Interviewer: Which surface does this minibinder cover on its target, prefoldin subunit 5 from Saccharomycetales yeasts?

Target: MSQQKIDLTKLNLEQLNTVKQQFSQELQHFQQSLQALLVAKNKFLECIDDIKTISAKENENQSIMMPASSSLYIPAVIKDNQMFMVDVGTGYFVDKSAQDAIIFYQKKVDKLEKESLVIQNIIKEKGISASAIDQQIRQAAVKQHEDSKRNPQSAGAA

Starting binder: METIFERYERLLREYQRGELTPEEKEEFVDLALRLYRLGMQFVDPRTGRPVTFEEFEEILKEAMAQ

Folding the sequences together gives this model.
């Protein structure tokens, strides 16, 4: 459907403000969706970086402690720093080599990048339309003011 | 520059001093969950058995509630 079927120059100020409010709500929705995709992408990129760090030979047998209470800690060790548990999307975990786990997460990143690009283009198009609406609102406000001058109302209010 | 292990150990020391902010508590939980998901085996010293994911989440959330 083409945006050109709406001629902004034919709308009055009230109609223009209504269109602006609708565009602003749509733009906010897409901006929120983009932010969520970027957060998800960054988490997968961190997973890739963590796999590279953990799989390095110097981190063989790395251990940490997790707090459970003020006096109890739960130890953890890496059993095999070359094998990683990967969540395949349903809470089901599959063991993968470091290389395969990185490929898996990179595929997730690539998909999110493609989705983000689509949304970024929508945001750009709506941003251009919002600017055109704002310009028409300004022009309509000026014209309405000049039409008021032809009536015996105030002569340009100061 | 900071590895996941270095970041975890830094936040653990802040936990031990009682100095974790709410934001840092969320960060610490996220790091621990990532380490679990990446295959670290957490063994409960009371039972001698590996901690399940559900048990891990519960233990960690209770520790952060302190």
């Amino acid at each position: 459907m083409s945006q050109q079927k709406i001629d902004l120059t034919k709308l009055n100020l009230e109609q223009l403000n209504t269109v602006k409010q609708q565009f602003s709500q749509e733009l906010q929705h897409f901006q929120q969706s983009l932010q969520a995709l970027l957060v998800a992408k960054n988490k997968f990129l961190e997973c890739i970086d963590d796999i590279k760090t953990i799989s390095a030979k110097e981190n063989e047998n790395q251990s940490i402690m997790m707090p459970a209470s003020s006096s109890l800690y739960i130890p953890a060790v890496i059993k095999d720093n070359q094998m990683f548990m990967v969540d395949v999307g349903t809470g089901y975990f599959v063991d993968k080599s470091a290389q395969d786990a990185i490929i898996f997460y990179q595929k997730k990143v690539d998909k999110l990048e493609k989705e983000s690009l689509v949304i970024q283009n929508i945001i750009k198009e709506k941003g251009i339309s919002a600017s055109a609406i704002d310009q028409q609102i300004r022009q309509a406000a000026v014209k309405q003011h000049e039409d008021s001058k032809r009536n015996p109302q105030s002569a340009g209010a100061a | 520059m900071e590895t996941i292990f270095e970041r975890y150990e830094r936040l653990l020391r802040e936990y031990q001093r009682g100095e974790l902010t709410p934001e840092e508590k969320e960060e610490f939980v996220d790091l621990a969950l990532r380490l679990y998901r990446l295959g670290m085996q957490f063994v409960d010293p009371r039972t001698g058995r590996p901690v399940t994911f559900e048990e891990f989440e519960e233990i960690l959330k209770e520790a952060m509630a302190q």

Designer: It covers a helix bearing the target's Glu46, Asp50 and Ile54, and neighbouring, largely hydrophobic strands that include Ile64, Met66, Pro67 and Ile74. The binder brings three helices and a short strand that pairs with the target's backbone. Every structure and binding outcome here is computed, with no experiment behind it.

Interviewer: How do the binder edits F5E, Y8F and L12Q alter the interaction?

Designer: The predicted interaction is greatly diminished, with no reliable pose. The binder's Phe5 originally lies among the target's Ile54, Ile64 and Ile78, Tyr8 hydrogen-bonds to the target's Met65 backbone, and Leu12 meets its Pro67. Adding polarity and removing a hydroxyl could each hurt.

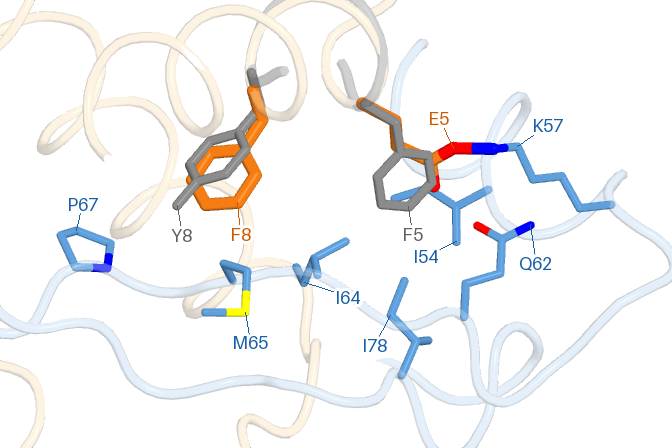
F5E and Y8F near the target's Ile54, Ile64 and Met65, with old side chains gray, new ones orange and target residues blue. Throughout, dashed lines are the polar contacts of just the one model drawn; the text goes by what most predictions agree on, which may be fewer bonds.

Interviewer: If the starting design acquires F5S, L35F and A63V, which way does binding move?

Designer: Downward, the prediction says, and the placement becomes uncertain. Serine gives up Phe5's hydrophobic bulk, while the other edits enlarge side chains beside the target's Ile64 and Ala68. Either a gap or crowding might be responsible.

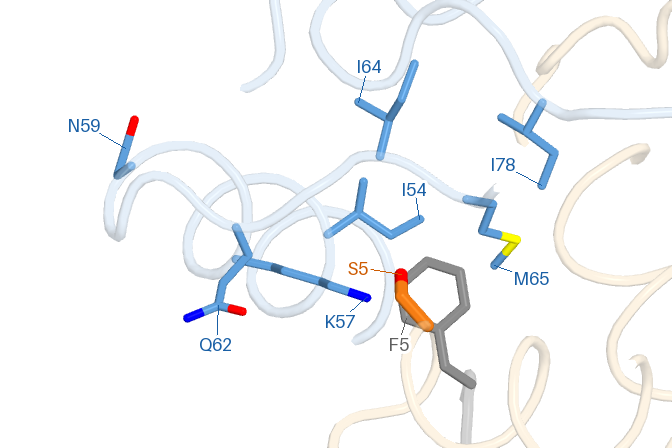
F5S beside the target's Ile54, Ile64 and Ile78.

Interviewer: Will the target be bound less tightly after F5L alone?

Designer: No, about equally tightly in the model. Leucine keeps the target's Ile54 and Asn59 but loses Gln62, Ile64 and Ile78. A smaller hydrophobic side chain apparently suffices, but the starting design stays.

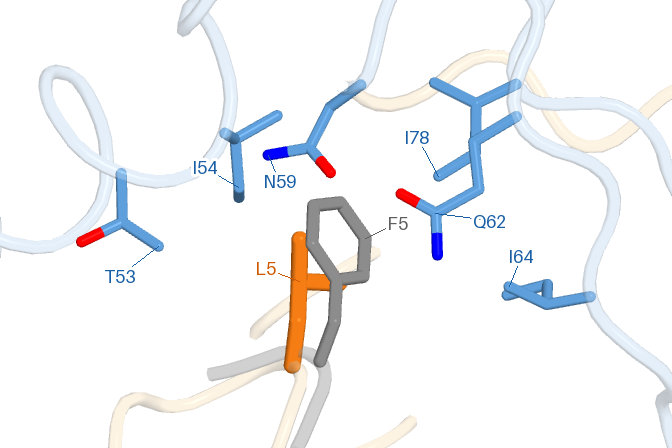
F5L with the target's Ile54, Asn59 and Ile64.

Interviewer: What do L35M, P45M and F56L do to the interaction?

Designer: They leave it essentially unaltered, as computed. The binder's Met45 trades the target's Ile74 for Val77 and gains a backbone hydrogen bond with Pro75. Met35 has no consistent partner, and Leu56 only grazes the target's Met66, so gains and losses may cancel.

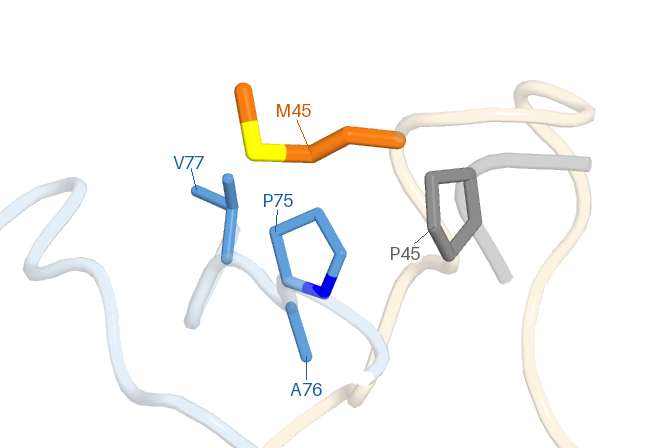
P45M near the target's Pro75 and Val77, with the old binder laid onto the new pose.

Interviewer: Suppose the binder takes Y15W, D44K and L60D. Where does binding go?

Designer: Most likely down, with no dependable pose predicted. The binder's Tyr15 and Leu60 start against the target's Pro67 and Met66, respectively. Aspartate beside methionine looks unfavorable, but the larger ring or the charge reversal near the target's Ile74 could also matter.

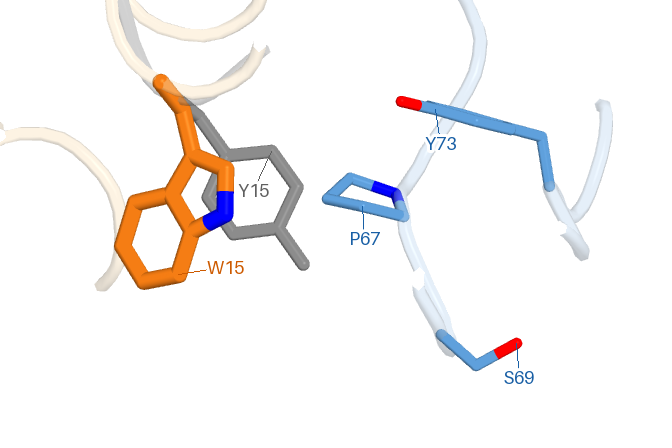
Y15W near the target's Pro67 and Tyr73, with the mutant laid onto the earlier design's pose.

Interviewer: Is the hold looser after R34V, I59V and M64S?

Designer: Yes, it is predicted to be much looser, with no settled arrangement. The binder loses Arg34's salt bridges to the target's Glu46 and Asp50, shortens Ile59 against its Met66, Ala68 and Ile74, and shrinks a side chain skimming its Pro67. The losses can't be separated.

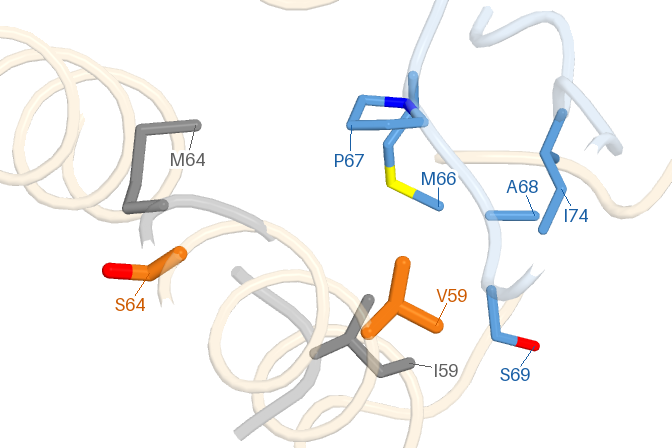
I59V and M64S by the target's Met66, Pro67 and Ile74.

Interviewer: How does E58R change the interaction?

Designer: The modelled interaction is about the same. Neither side chain at this position in the binder's third helix keeps contact with the target, which probably explains why reversing the charge matters so little.

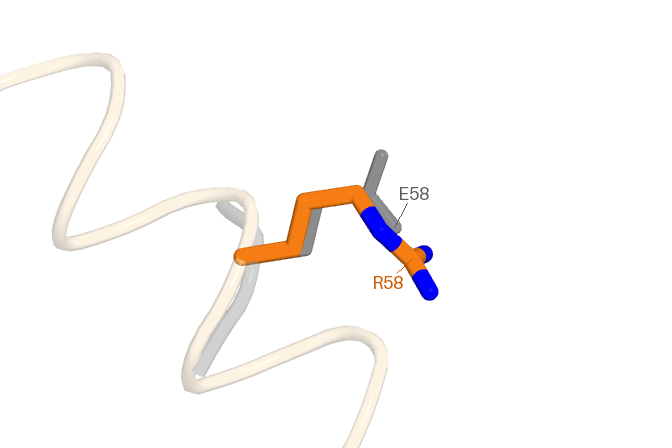
E58R, with no target residue close enough to draw.

Interviewer: With L35I, R37E and L38G, which way would binding move?

Designer: Probably nowhere; the prediction stays flat. The binder's Ile35 reaches the target's Ile64 and Ile78, and Glu37 gains a backbone hydrogen bond to Met85. Gly38 gives up leucine's firm contact with the target's Asp50 and Ile54, and the binder's Val43 loses its backbone bond to Pro75. The starting design remains.

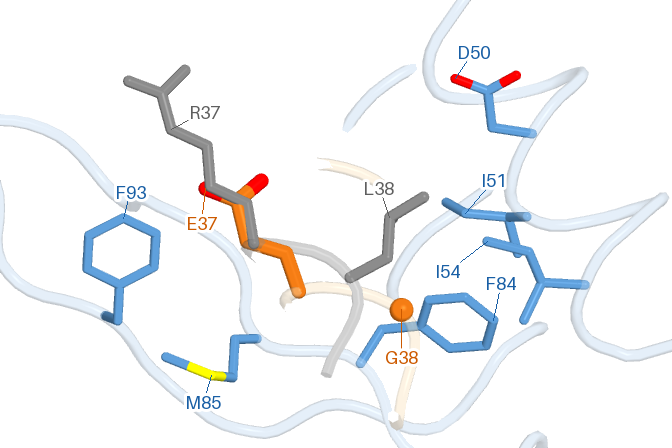
L38G and R37E near the target's Ile54, Met85 and Phe93.

Interviewer: Will the target be held less tightly after I4Y, L35M and I59Y?

Designer: Yes, less tightly by prediction, and the pose is unresolved. Tyrosines replace the binder's isoleucines beside the target's Asp50 and its Met66, Ala68 and Ile74 patch. The rings may be too bulky; L35M has already appeared in a neutral mutant.

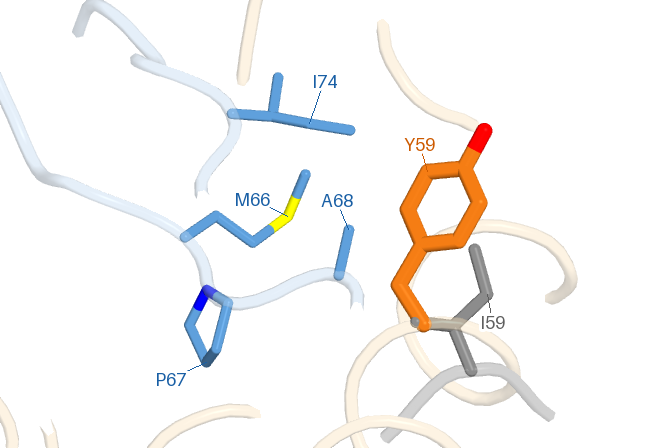
I59Y against the target's Met66, Ala68 and Ile74.

Interviewer: What is the effect of M40F, Q41E and I59T?

Designer: The computed interaction hardly changes, so they aren't kept. On the binder's strand, Phe40 extends to the target's Gln62 and Ser63, and Glu41 adds a salt bridge to Lys79. The binder's Thr59 loses the target's Ile74, perhaps offsetting those gains.

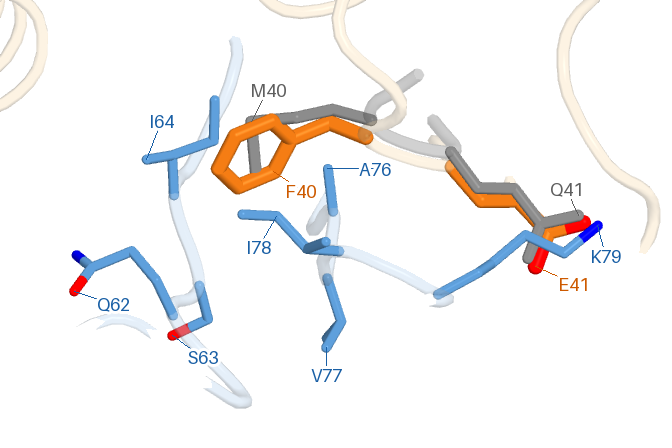
M40F and Q41E along the target's Gln62, Val77 and Lys79.

Interviewer: If the binder acquires only F5Y, where does binding head?

Designer: Downward in the prediction, without a trustworthy pose. The sole addition is a hydroxyl, which I infer is poorly accommodated in the pocket around the target's Ile54, Ile64 and Ile78.

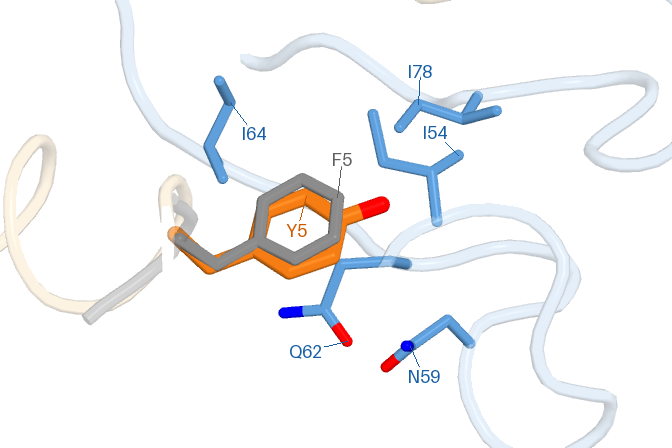
F5Y among the target's Ile54, Ile64 and Ile78.

Interviewer: Do I4L, Y8M and Q16S loosen binding?

Designer: Yes, binding is expected to weaken, and no clear placement emerges. Methionine cannot reproduce the binder Tyr8's side-chain hydrogen bond to the target's Met65, serine may fall short of Gln16's partner Tyr73, and leucine reshapes the contact with Asp50. Any could contribute.

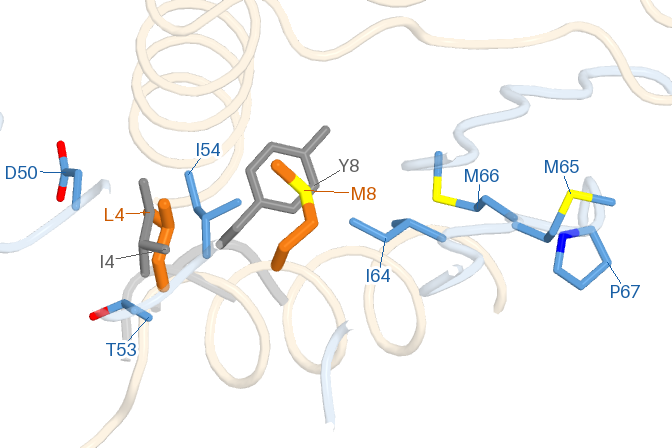
Y8M and I4L near the target's Asp50, Ile64 and Met65.

Interviewer: How do L38G, V43I and F53M alter the interaction?

Designer: The predicted interaction is greatly enhanced, making this the best design so far. The binder's Met53 reaches the target's Met85 and Phe93, where phenylalanine had no steady partner. The binder's Tyr36 also meets Met85, and Arg37 hydrogen-bonds to its backbone, although Ile43 loses the backbone bond to the target's Pro75. Gly38 may let the chains approach more closely, but it also appeared in a neutral mutant, so the credit belongs to the combination.

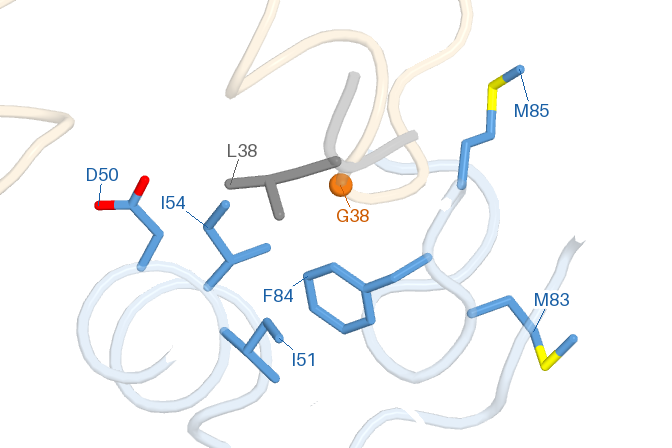
L38G near the target's Ile54, Met83 and Phe84.

Interviewer: If that design acquires F5M, which way does binding move?

Designer: Down, according to the model. The binder's Phe5 now rests against the target's Thr53, Ile54, Asn59 and Gln62, whereas methionine only brushes the pocket. Its flexible chain may fill the space less well than a ring or branched leucine.

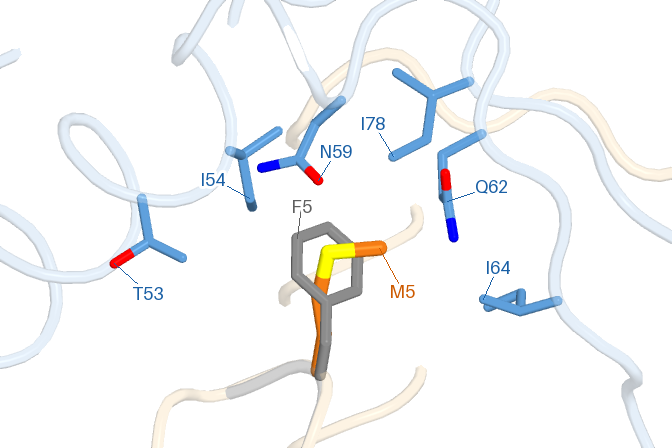
F5M beside the target's Thr53, Ile54 and Gln62.

Interviewer: Will the target be bound less tightly after I59W?

Designer: Yes, less tightly, as predicted. Tryptophan keeps the target's Met66, Ala68 and Ile74, but the binder's Met53 loses Phe93 and its Leu60 loses Pro67. The large ring may displace the third helix, even though the binder's Ile43 regains its backbone bond.

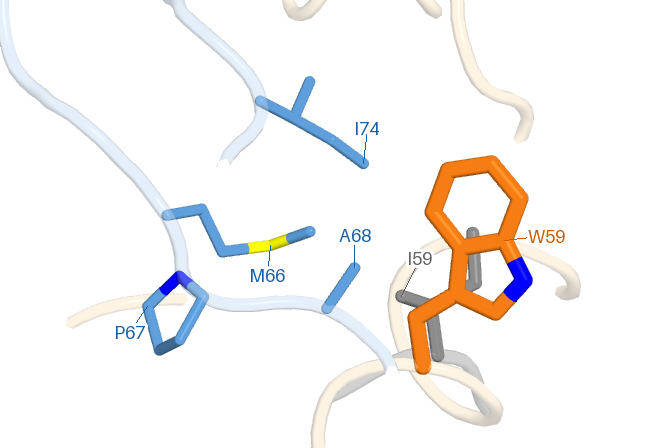
I59W with the target's Met66, Ala68 and Ile74.

Interviewer: What do T3N, R34F and Q41E do to the interaction?

Designer: They enhance it in the model, and this becomes the best design so far. The binder's Phe34 exchanges salt bridges for contact with the target's Cys47, Asp50, Ile51 and Ile54, while the binder's Arg7 takes over pairing with Asp50. Glu41 adds a salt bridge to the target's Lys79, and Asn3 stays on its Thr53. Covering the helix's hydrophobic face plausibly helps, though no edit is isolated, and the binder's Met53 loses its contacts.

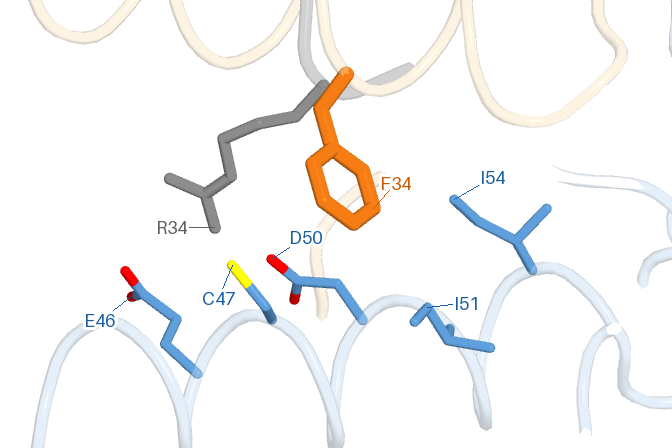
R34F against the target's Cys47, Asp50, Ile51 and Ile54.

Interviewer: Suppose it then takes F5W, R37G and E41K. Where does binding go?

Designer: Sharply downward, by prediction. The binder's Trp5 hydrogen-bonds to the target's Asn59 but leaves Thr53 and Ile54. Gly37 keeps the backbone bond while losing side-chain contact with the target's Met85 and Phe93. Lys41 replaces the salt bridge with a like charge beside the target's Lys79. Each could be costly.

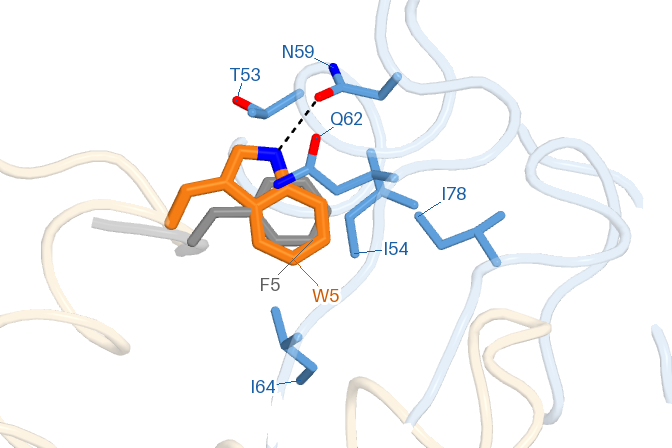
F5W near the target's Ile54, Asn59 and Gln62.

Interviewer: Does V51L weaken the hold?

Designer: No, the computed hold is about equal, and valine stays. Both side chains in this binder loop meet the target's Ile74. Leucine finds no new partner, and the binder's Pro45 and Arg46 lose their contacts with the target's Ile74 and Leu72.

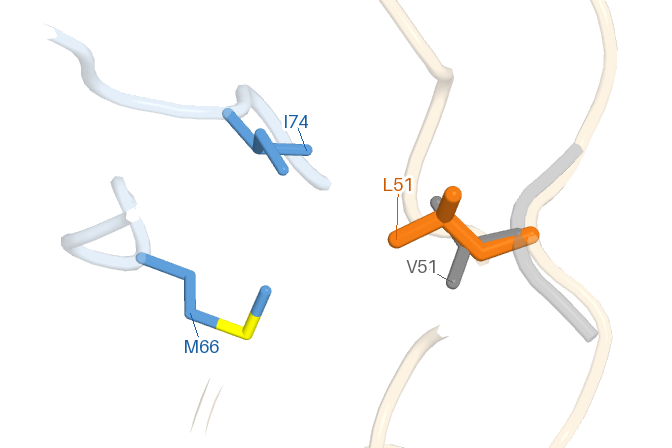
V51L beside the target's Met66 and Ile74.

Interviewer: How does F56V alter the interaction?

Designer: The predicted interaction is enhanced, and the edit is kept. Valine still touches the target's Met66, while the binder's Tyr36, Met53 and Leu60 regain the target's Met85, Phe93 and Pro67, respectively. The smaller side chain may let the helices settle better, although leucine here brought no gain in an earlier combination.

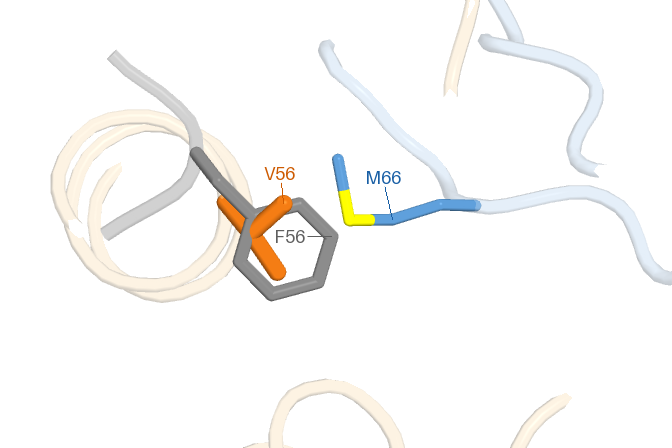
F56V next to the target's Met66.

Interviewer: Which design is best overall?

Designer: The one carrying T3N, R34F, L38G, Q41E, V43I, F53M and F56V. Its modelled interface is confident and far better than the starting one.

Final binder: MENIFERYERLLREYQRGELTPEEKEEFVDLALFLYRGGMEFIDPRTGRPVTMEEVEEILKEAMAQ

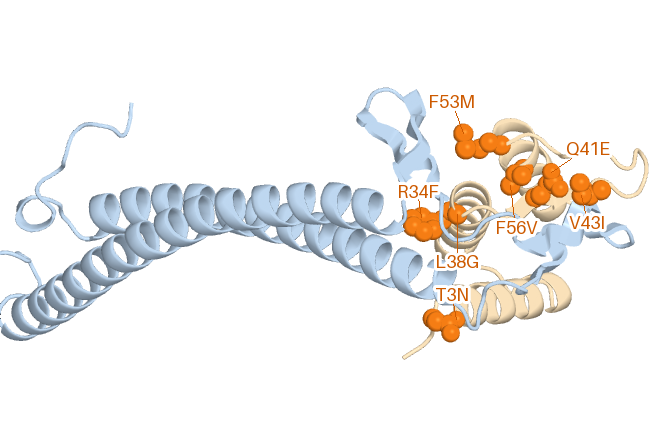
The final complex, with the target pale blue, the binder pale orange and side chains that differ from the start as orange spheres.

Interviewer: So what does this target want from a binder?

Designer: The predictions favor hydrophobic coverage with carefully sized side chains. Against the target's helix, that means phenylalanine at binder positions 5 and 34, with Arg7 pairing with the target's Glu46 and Asp50. Around the target's Met66, they favor the compact binder residues Val56 and Ile59, alongside Leu60.

The binder's strand pairs with the target's Pro75 and Val77, with Met40 and Phe42 covering hydrophobic surface and Glu41 facing the target's Lys79. The binder's Tyr8 holds the target's Met65 backbone, while Tyr36, Arg37 and Met53 cover its Met85 and Phe93. Gly38 and Met53, like Phe34 and Glu41, have support only in combinations.

The predictions most clearly disfavor tyrosine or methionine at binder position 5 and tryptophan at 59. With less certainty, since other edits came along, they argue against replacing Tyr8, putting a charge at 5 or 60, or placing a lysine opposite the target's Lys79.